Designing a minibinder against a Polyporales glycopeptide

A lone tryptophan, set in a strand amid proline-bearing loops, is the most distinctive residue of this site on the target, Glycopeptide from Polyporales.

Target sequence: MSLLRILSFVASASLAVAQITSETHTIVFDNRCGFGTPILKAQNGATLSTGGQFTVLGPLIGITAFLQTGSCGGNGEGCTMVATTLQNPPSPSLVSTTSIWLIQPHAFSVTSGFGYFNGCDGLGADCTNANCPTAFHSPGDTQVEVNCAANNVNLAITFCL

Starting binder, 82 residues: SARERNIRTVKEMLEARRAKLDPELVDEFRRLLDAGDDDGIRAFKRRVYENAARDDYRRFLQHMGPLINGDPDDDGLFFAAV

Structure prediction before any mutation:
Amino acid sequence: MSLLRILSFVASASLAVAQITSETHTIVFDNRCGFGTPILKAQNGATLSTGGQFTVLGPLIGITAFLQTGSCGGNGEGCTMVATTLQNPPSPSLVSTTSIWLIQPHAFSVTSGFGYFNGCDGLGADCTNANCPTAFHSPGDTQVEVNCAANNVNLAITFCL
Amino acid sequence: SARERNIRTVKEMLEARRAKLDPELVDEFRRLLDAGDDDGIRAFKRRVYENAARDDYRRFLQHMGPLINGDPDDDGLFFAAV
Repeated sequence: MSLLRILSFVASASLAVAQITSETHTIVFDNRCGFGTPILKAQNGATLSTGGQFTVLGPLIGITAFLQTGSCGGNGEGCTMVATTLQNPPSPSLVSTTSIWLIQPHAFSVTSGFGYFNGCDGLGADCTNANCPTAFHSPGDTQVEVNCAANNVNLAITFCL
Repeated sequence: SARERNIRTVKEMLEARRAKLDPELVDEFRRLLDAGDDDGIRAFKRRVYENAARDDYRRFLQHMGPLINGDPDDDGLFFAAV
């Protein structure tokens, strides 16, 4: 009976290939406010985290985060939003992108920021007031987007520096 | 109204990002927004979200995602601004 040996051989070969090419991304929160709950939302509105580290196999497209202070809407309305896509670039135009959003219905609530790690280390942005130059105030403010072409890049999201 | 402001903001975002997006997706979404086709807007958002493995939809979500709240149980007009 060699079925078990066949499965072991196939599994070993598959694991070796996957280990080289697997895409992973991790988002961590650093809430220094002493209040509030970090919220991580999927594009479809599902809550992915309430402050815990979140790791995915594959790309994270159109993910949003905010600190729920008790005054935010369920999707971060009235509060500062961080928007991120973390992906291994399938082409040069599809890199990871993260930005801070103050376009209505979002508005400044607490100092919010982000930084890449496990690639593009040290790239990020902070928004410390309602007029910060580092956030979207209108749809055309695309200069505030922070890009990263690194594979398997991770993101730290910080509230209250 | 909040809905009218949200539609205007999304149209402005589409114009600001047109060169980075699939032109057929932009034209379809703008037409739906111009017509006030709530069911069509909801269906368009759901289609793009559910097919994000395609590069054209993935790119659309990446650039439009912050304004297009994809809660499938909202009235289909809920961008982040509602």

Nothing was measured at the bench; every structure and outcome was computed. A script chose the swaps and applied them to the working design, the best binder so far. The starting binder could not be placed on the target with confidence.

1. D74S, in a binder loop, was predicted to be neutral. The serine found no lasting partner on the target, and the starting sequence remained the working design.

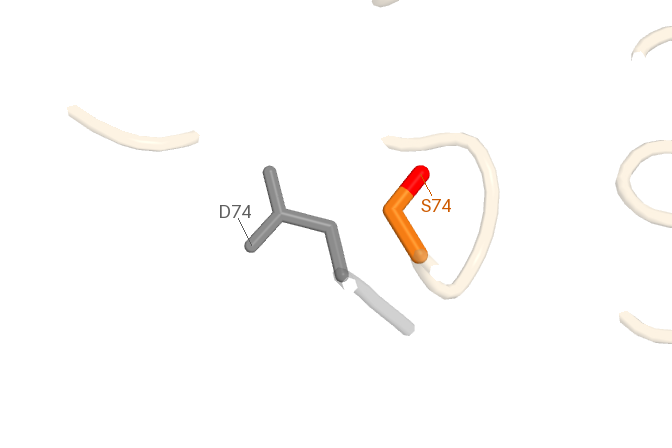
D74S, with the old binder laid onto the new pose, the old side chain gray and the new orange; target residues, otherwise blue, are too distant to appear. Throughout, dashed lines are the polar contacts of just the one model drawn; the text follows the consensus of the predictions, so the two can differ.

2. Y49F in binder helix 3 and L61W in helix 4 together left predicted binding about the same. Removing a hydroxyl and adding a large ring still gave no reliable pose to interpret.

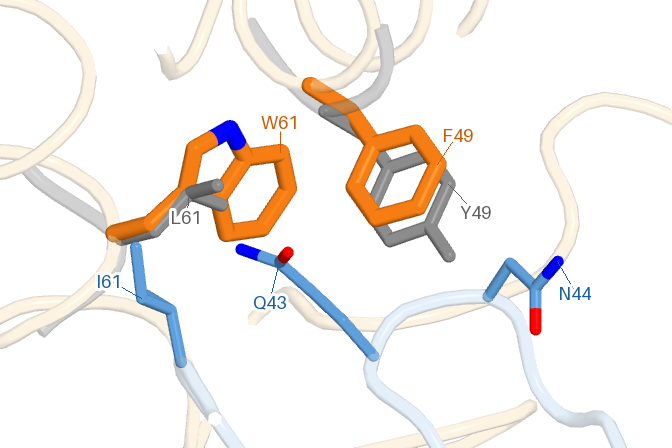
L61W and Y49F, with target Q43, N44 and I61.

3. P66S, in helix 4, was predicted to impair binding. Serine gives up proline's nonpolar ring and backbone restraint, but with both poses uncertain, no contact explained the loss.

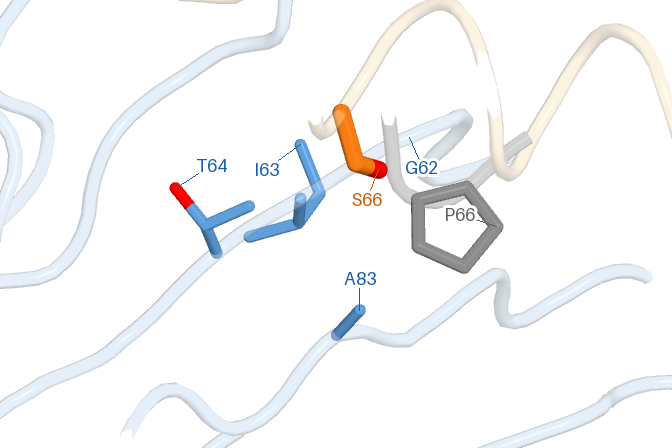
P66S, with target G62, I63, T64 and A83, and the old binder laid onto the new pose.

4. E12S, in helix 1, was predicted to be deleterious. Serine favors helices less than glutamate does, which may have mattered, though neither version docked convincingly.

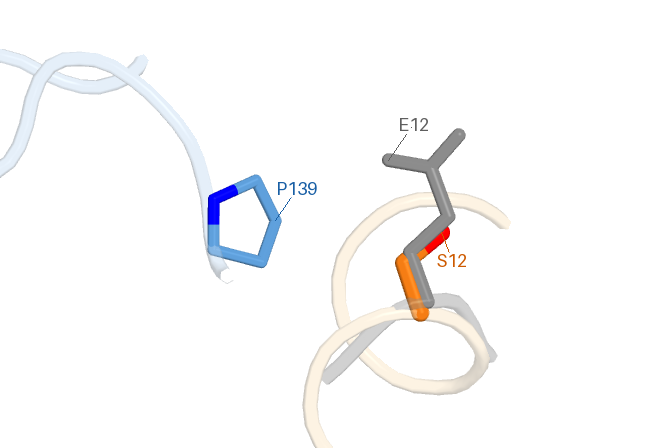
E12S, with target P139.

5. With A16I, also in helix 1, the modelled interface improved greatly. The binder now had a defined pose, with I16 resting against target P139. The larger, branched hydrocarbon probably covered that proline's nonpolar ring as a methyl group could not. This became the working design.

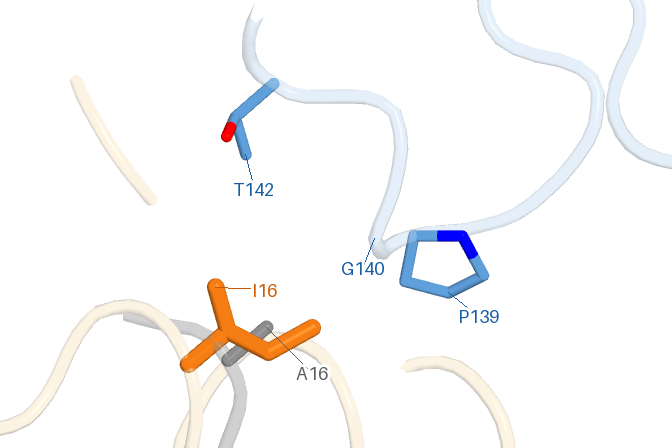
A16I, with target P139, G140 and T142.

6. H63L in helix 4 and F79Y in the binder's terminal loop were together predicted to boost binding. Neither residue at 63 touched the target consistently. F79 had only grazed target E77 and P105, whereas Y79 lay against N75 and P105, a partly polar patch that may suit a hydroxyl-bearing ring. Binder Y49 lost its hydrogen bond to the backbone of target Q43. Both swaps were carried forward, their separate contributions unresolved.

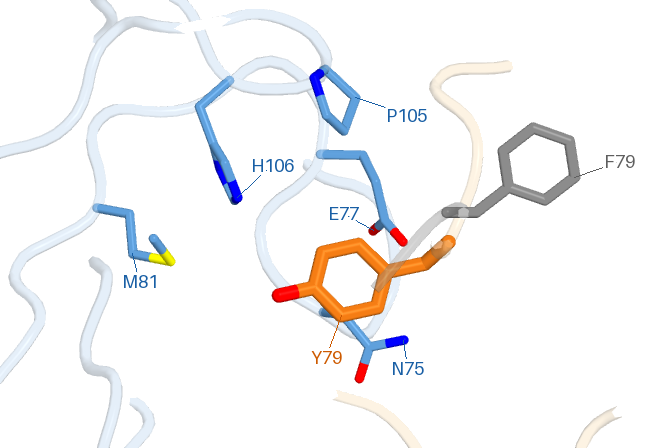
F79Y, with target N75, E77, M81, P105 and H106.

7. I16P made the modelled interface deteriorate sharply. The packing against target P139 went, along with any dependable pose. Proline lacks the amide hydrogen a helix needs, and likely distorted helix 1.

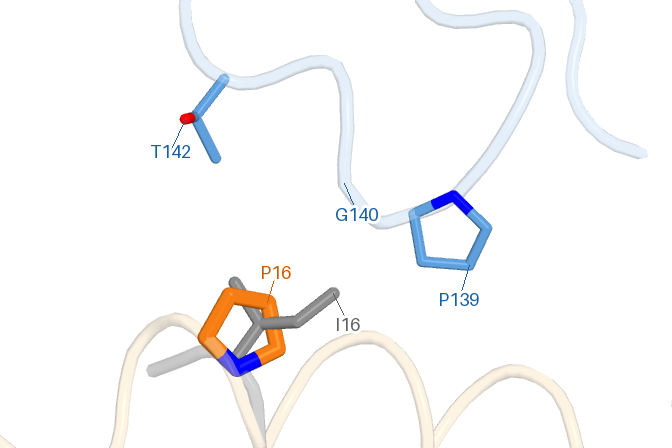
I16P, with target P139, G140 and T142.

8. G70Y, in the loop after helix 4, was predicted to be neutral and was not kept. The glycine's main-chain hydrogen bond to target Q43 disappeared, and tyrosine found no steady contact. Binder Q62 traded its hydrogen bond to target T97 for packing, and binder P66 reached target M81, perhaps offsetting the losses.

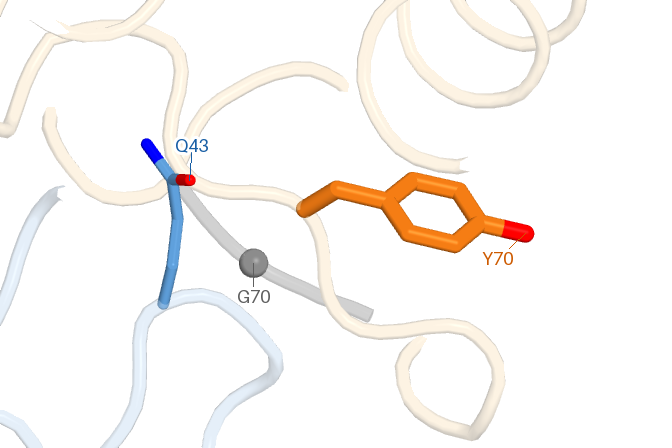
G70Y, with target Q43, and the old binder laid onto the new pose.

9. D55S and R58D, both in helix 4, were predicted to diminish binding severely. D55 had leaned on target L94, while R58 stretched across P59, I61 and L94 and hydrogen-bonded to Q87. Afterwards the pose was uncertain. A short carboxylate seemed a poor substitute for arginine's long stem over this nonpolar patch, but neither swap was tried alone.

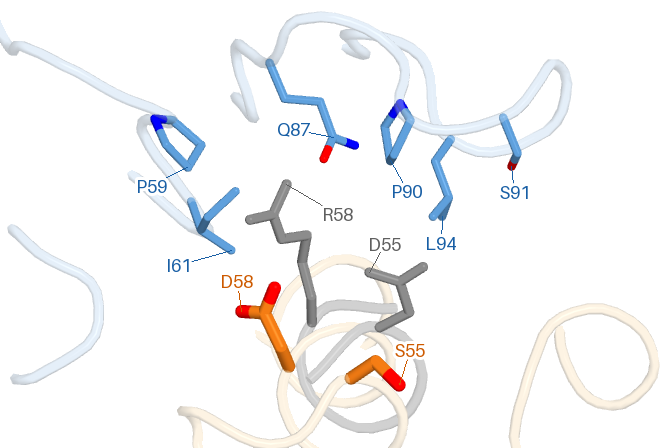
R58D and D55S, with target P59, I61, Q87 and L94.

10. P66Q, paired with the loop swap D71H, was predicted to be strongly deleterious. P66 had sat against target A83 and W101; glutamine kept only A83. H71 lost the main-chain hydrogen bond to target N44, the pose shifted, and binder Q62 again exchanged its bond to target T97 for packing. Proline fits well against aromatic rings, so losing W101 was a plausible cause, though either swap could have contributed.

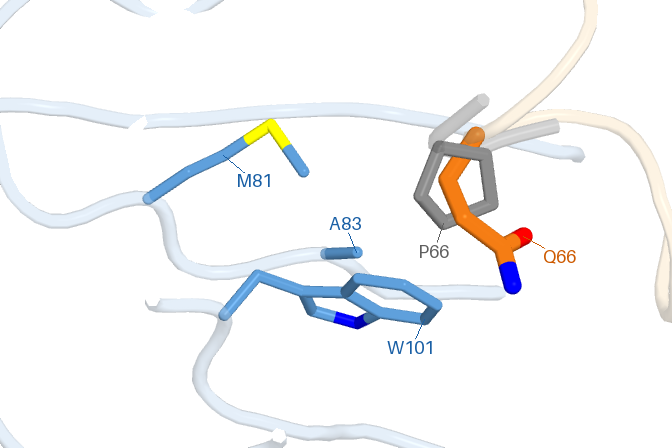
P66Q, with target M81, A83 and W101.

11. M13Y, in helix 1, was predicted to impair binding. Tyrosine met target W101 and P139 just as methionine had, but binder R58 came off target L94. Perhaps the rigid ring fitted less easily than the flexible thioether and nudged the binder.

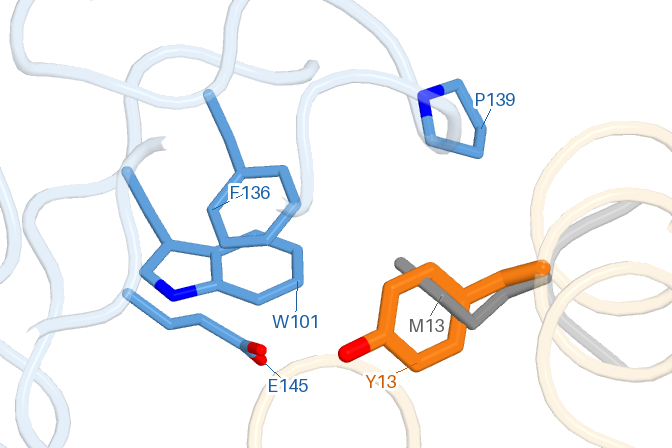
M13Y, with target W101, F136, P139 and E145.

12. After F78P, in the terminal loop, the modelled interface improved, and the swap joined the working design. Neither residue held a steady target contact, so the contacts offered no explanation. Proline may have restrained the loop beside binder Y79.

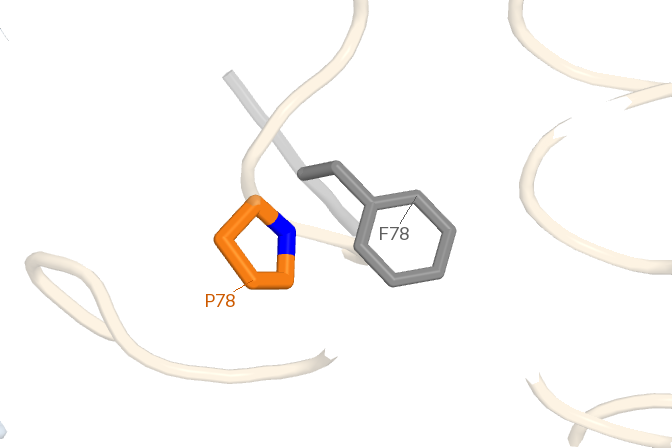
F78P, with no target residue near enough to draw.

13. I16A and Y79F, two reversions, were predicted to impair binding heavily. A16 only brushed target P139, and F79 lost the tyrosine's packing, by then against target P105 and H106. Binder V82 picked up P105, while binder R58 left target L94. Loosening two separate patches at once probably explained the size of the drop.

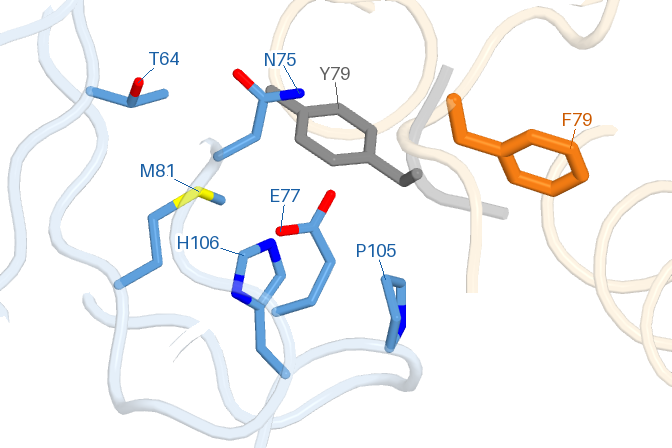
Y79F, with target N75, E77, P105 and H106.

14. R5Q, in helix 1, made little difference to predicted binding and was set aside. Arginine had both packed against and hydrogen-bonded to target Q104, which glutamine scarcely reached, while binder D55 gained contact with target P90. The Q104 interaction looked dispensable.

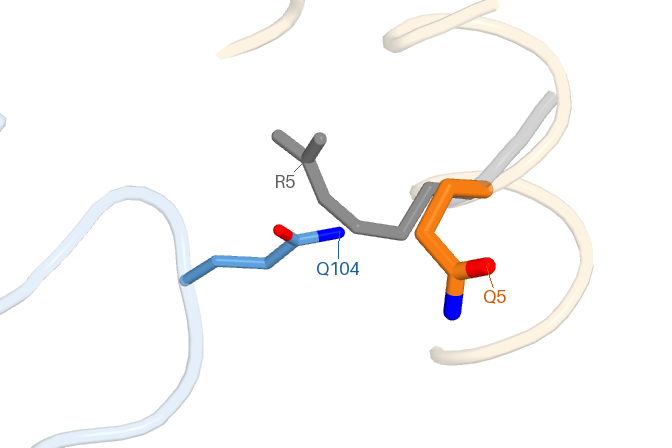
R5Q, with target Q104.

15. With I16N and the helix 4 swap Q62N, the modelled interface deteriorated steeply. Polar N16 merely skimmed target P139 and G140. Q62 had packed against target T85 and hydrogen-bonded to Q87, T97 and the V95 backbone; asparagine, one methylene shorter, made only glancing contacts. Lost nonpolar cover and lost reach could both have counted.

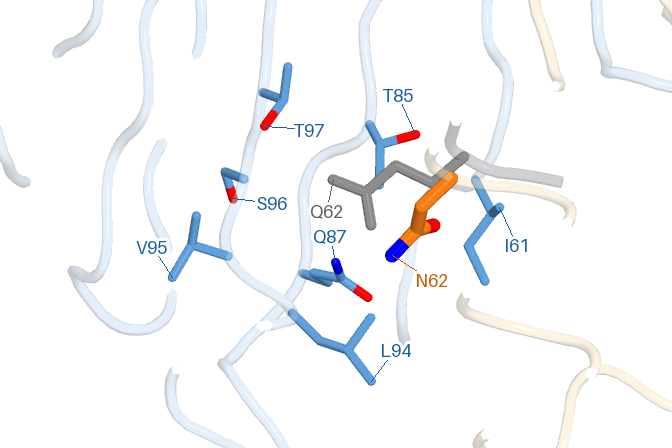
Q62N, with target T85, Q87, V95 and T97.

16. R5Q combined with I16A was predicted to diminish binding. Q5 hydrogen-bonded to target Q104 this time, but A16 hardly reached P139 and G140. Since R5Q alone had been neutral, the missing isoleucine was the likely cause. The drop was smaller than in trial 13, suggesting that Y79F had added to the damage there.

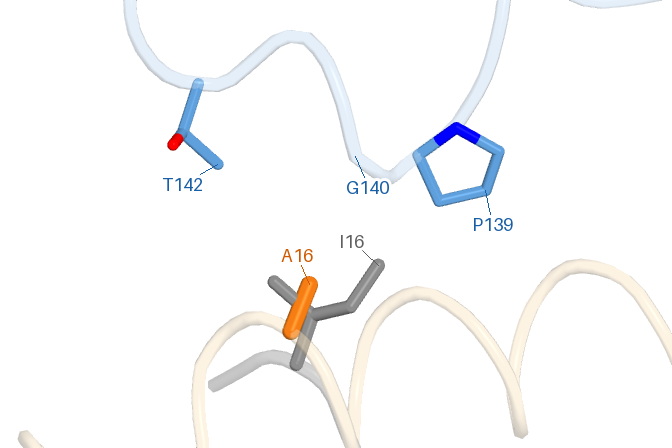
I16A, with target P139, G140 and T142.

17. R59L and Q62T, both in helix 4, were predicted to be neutral and were not retained. L59 kept the packing against target L94 but lost arginine's hydrogen bond to S93. T62 packed against target T85 and made a hydrogen bond to it in place of glutamine's wider network. That network was apparently not essential, at least alongside L59.

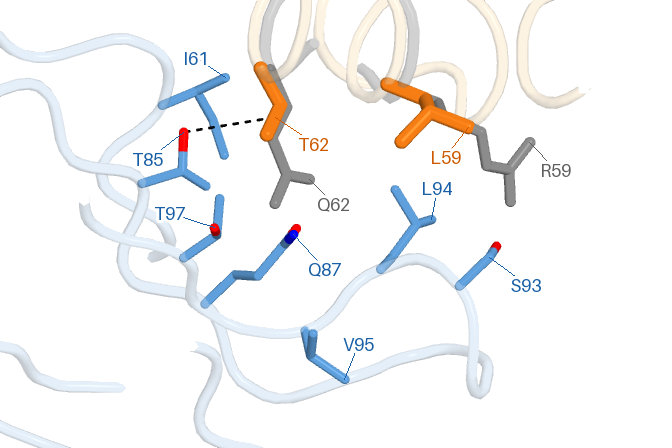
Q62T and R59L, with target T85, Q87, S93, L94 and T97.

18. D71R and A81D, in the terminal loop, left predicted binding essentially unchanged, and the working design stood. R71 lost the main-chain bond to target N44, and D81 lost alanine's light touch on P105. In possible compensation, binder G70 bonded to the backbone of target G45, binder P72 packed against that glycine, and binder T9 met target P139.

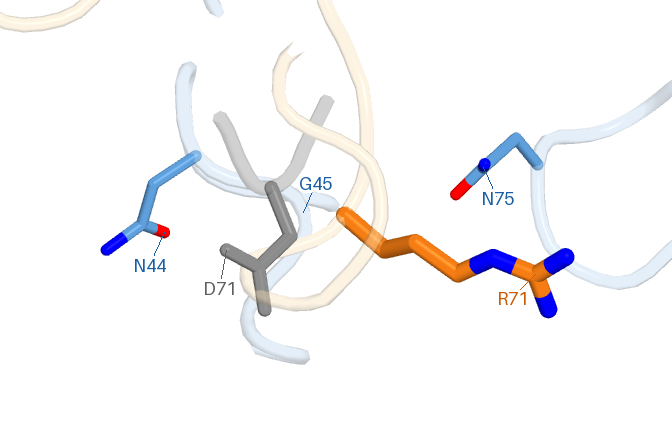
D71R, with target N44, G45 and N75.

The best design was that of trial 12, carrying A16I, H63L, F78P and F79Y. Its modelled interface was confident, and its predicted binding far better than at the start.

Final sequence: SARERNIRTVKEMLEIRRAKLDPELVDEFRRLLDAGDDDGIRAFKRRVYENAARDDYRRFLQLMGPLINGDPDDDGLPYAAV

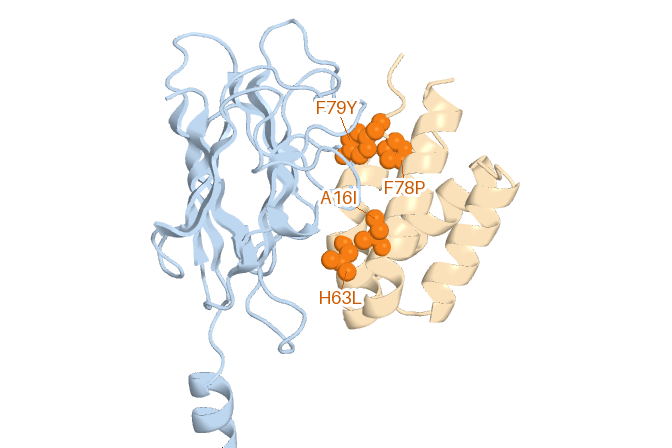
The final complex, with the target pale blue, the binder pale orange and the side chains that differ from the start as orange spheres.

The predictions favored nonpolar cover over target P139 and W101. The clearest case was isoleucine at binder position 16, accompanied by a flexible methionine at 13, proline at 66 and leucine at 67. Along helix 4, they favored a long, polar-tipped R58 across target P59, I61 and L94, and a side chain at 62 able to hydrogen-bond near target T85, although both rested on paired swaps. In the binder's tail, they favored proline at 78 and probably tyrosine at 79, against target P105 and H106.

The final model also held an untested salt bridge from binder R17 to target E145, and backbone bonds from binder G70 and D71 to target Q43 and N44 that seemed replaceable. The predictions argued against alanine or proline at binder position 16, tyrosine at 13 and serine at 12 or 66, and, less separably, against asparagine at 16 or 62, aspartate at 58 and glutamine at 66.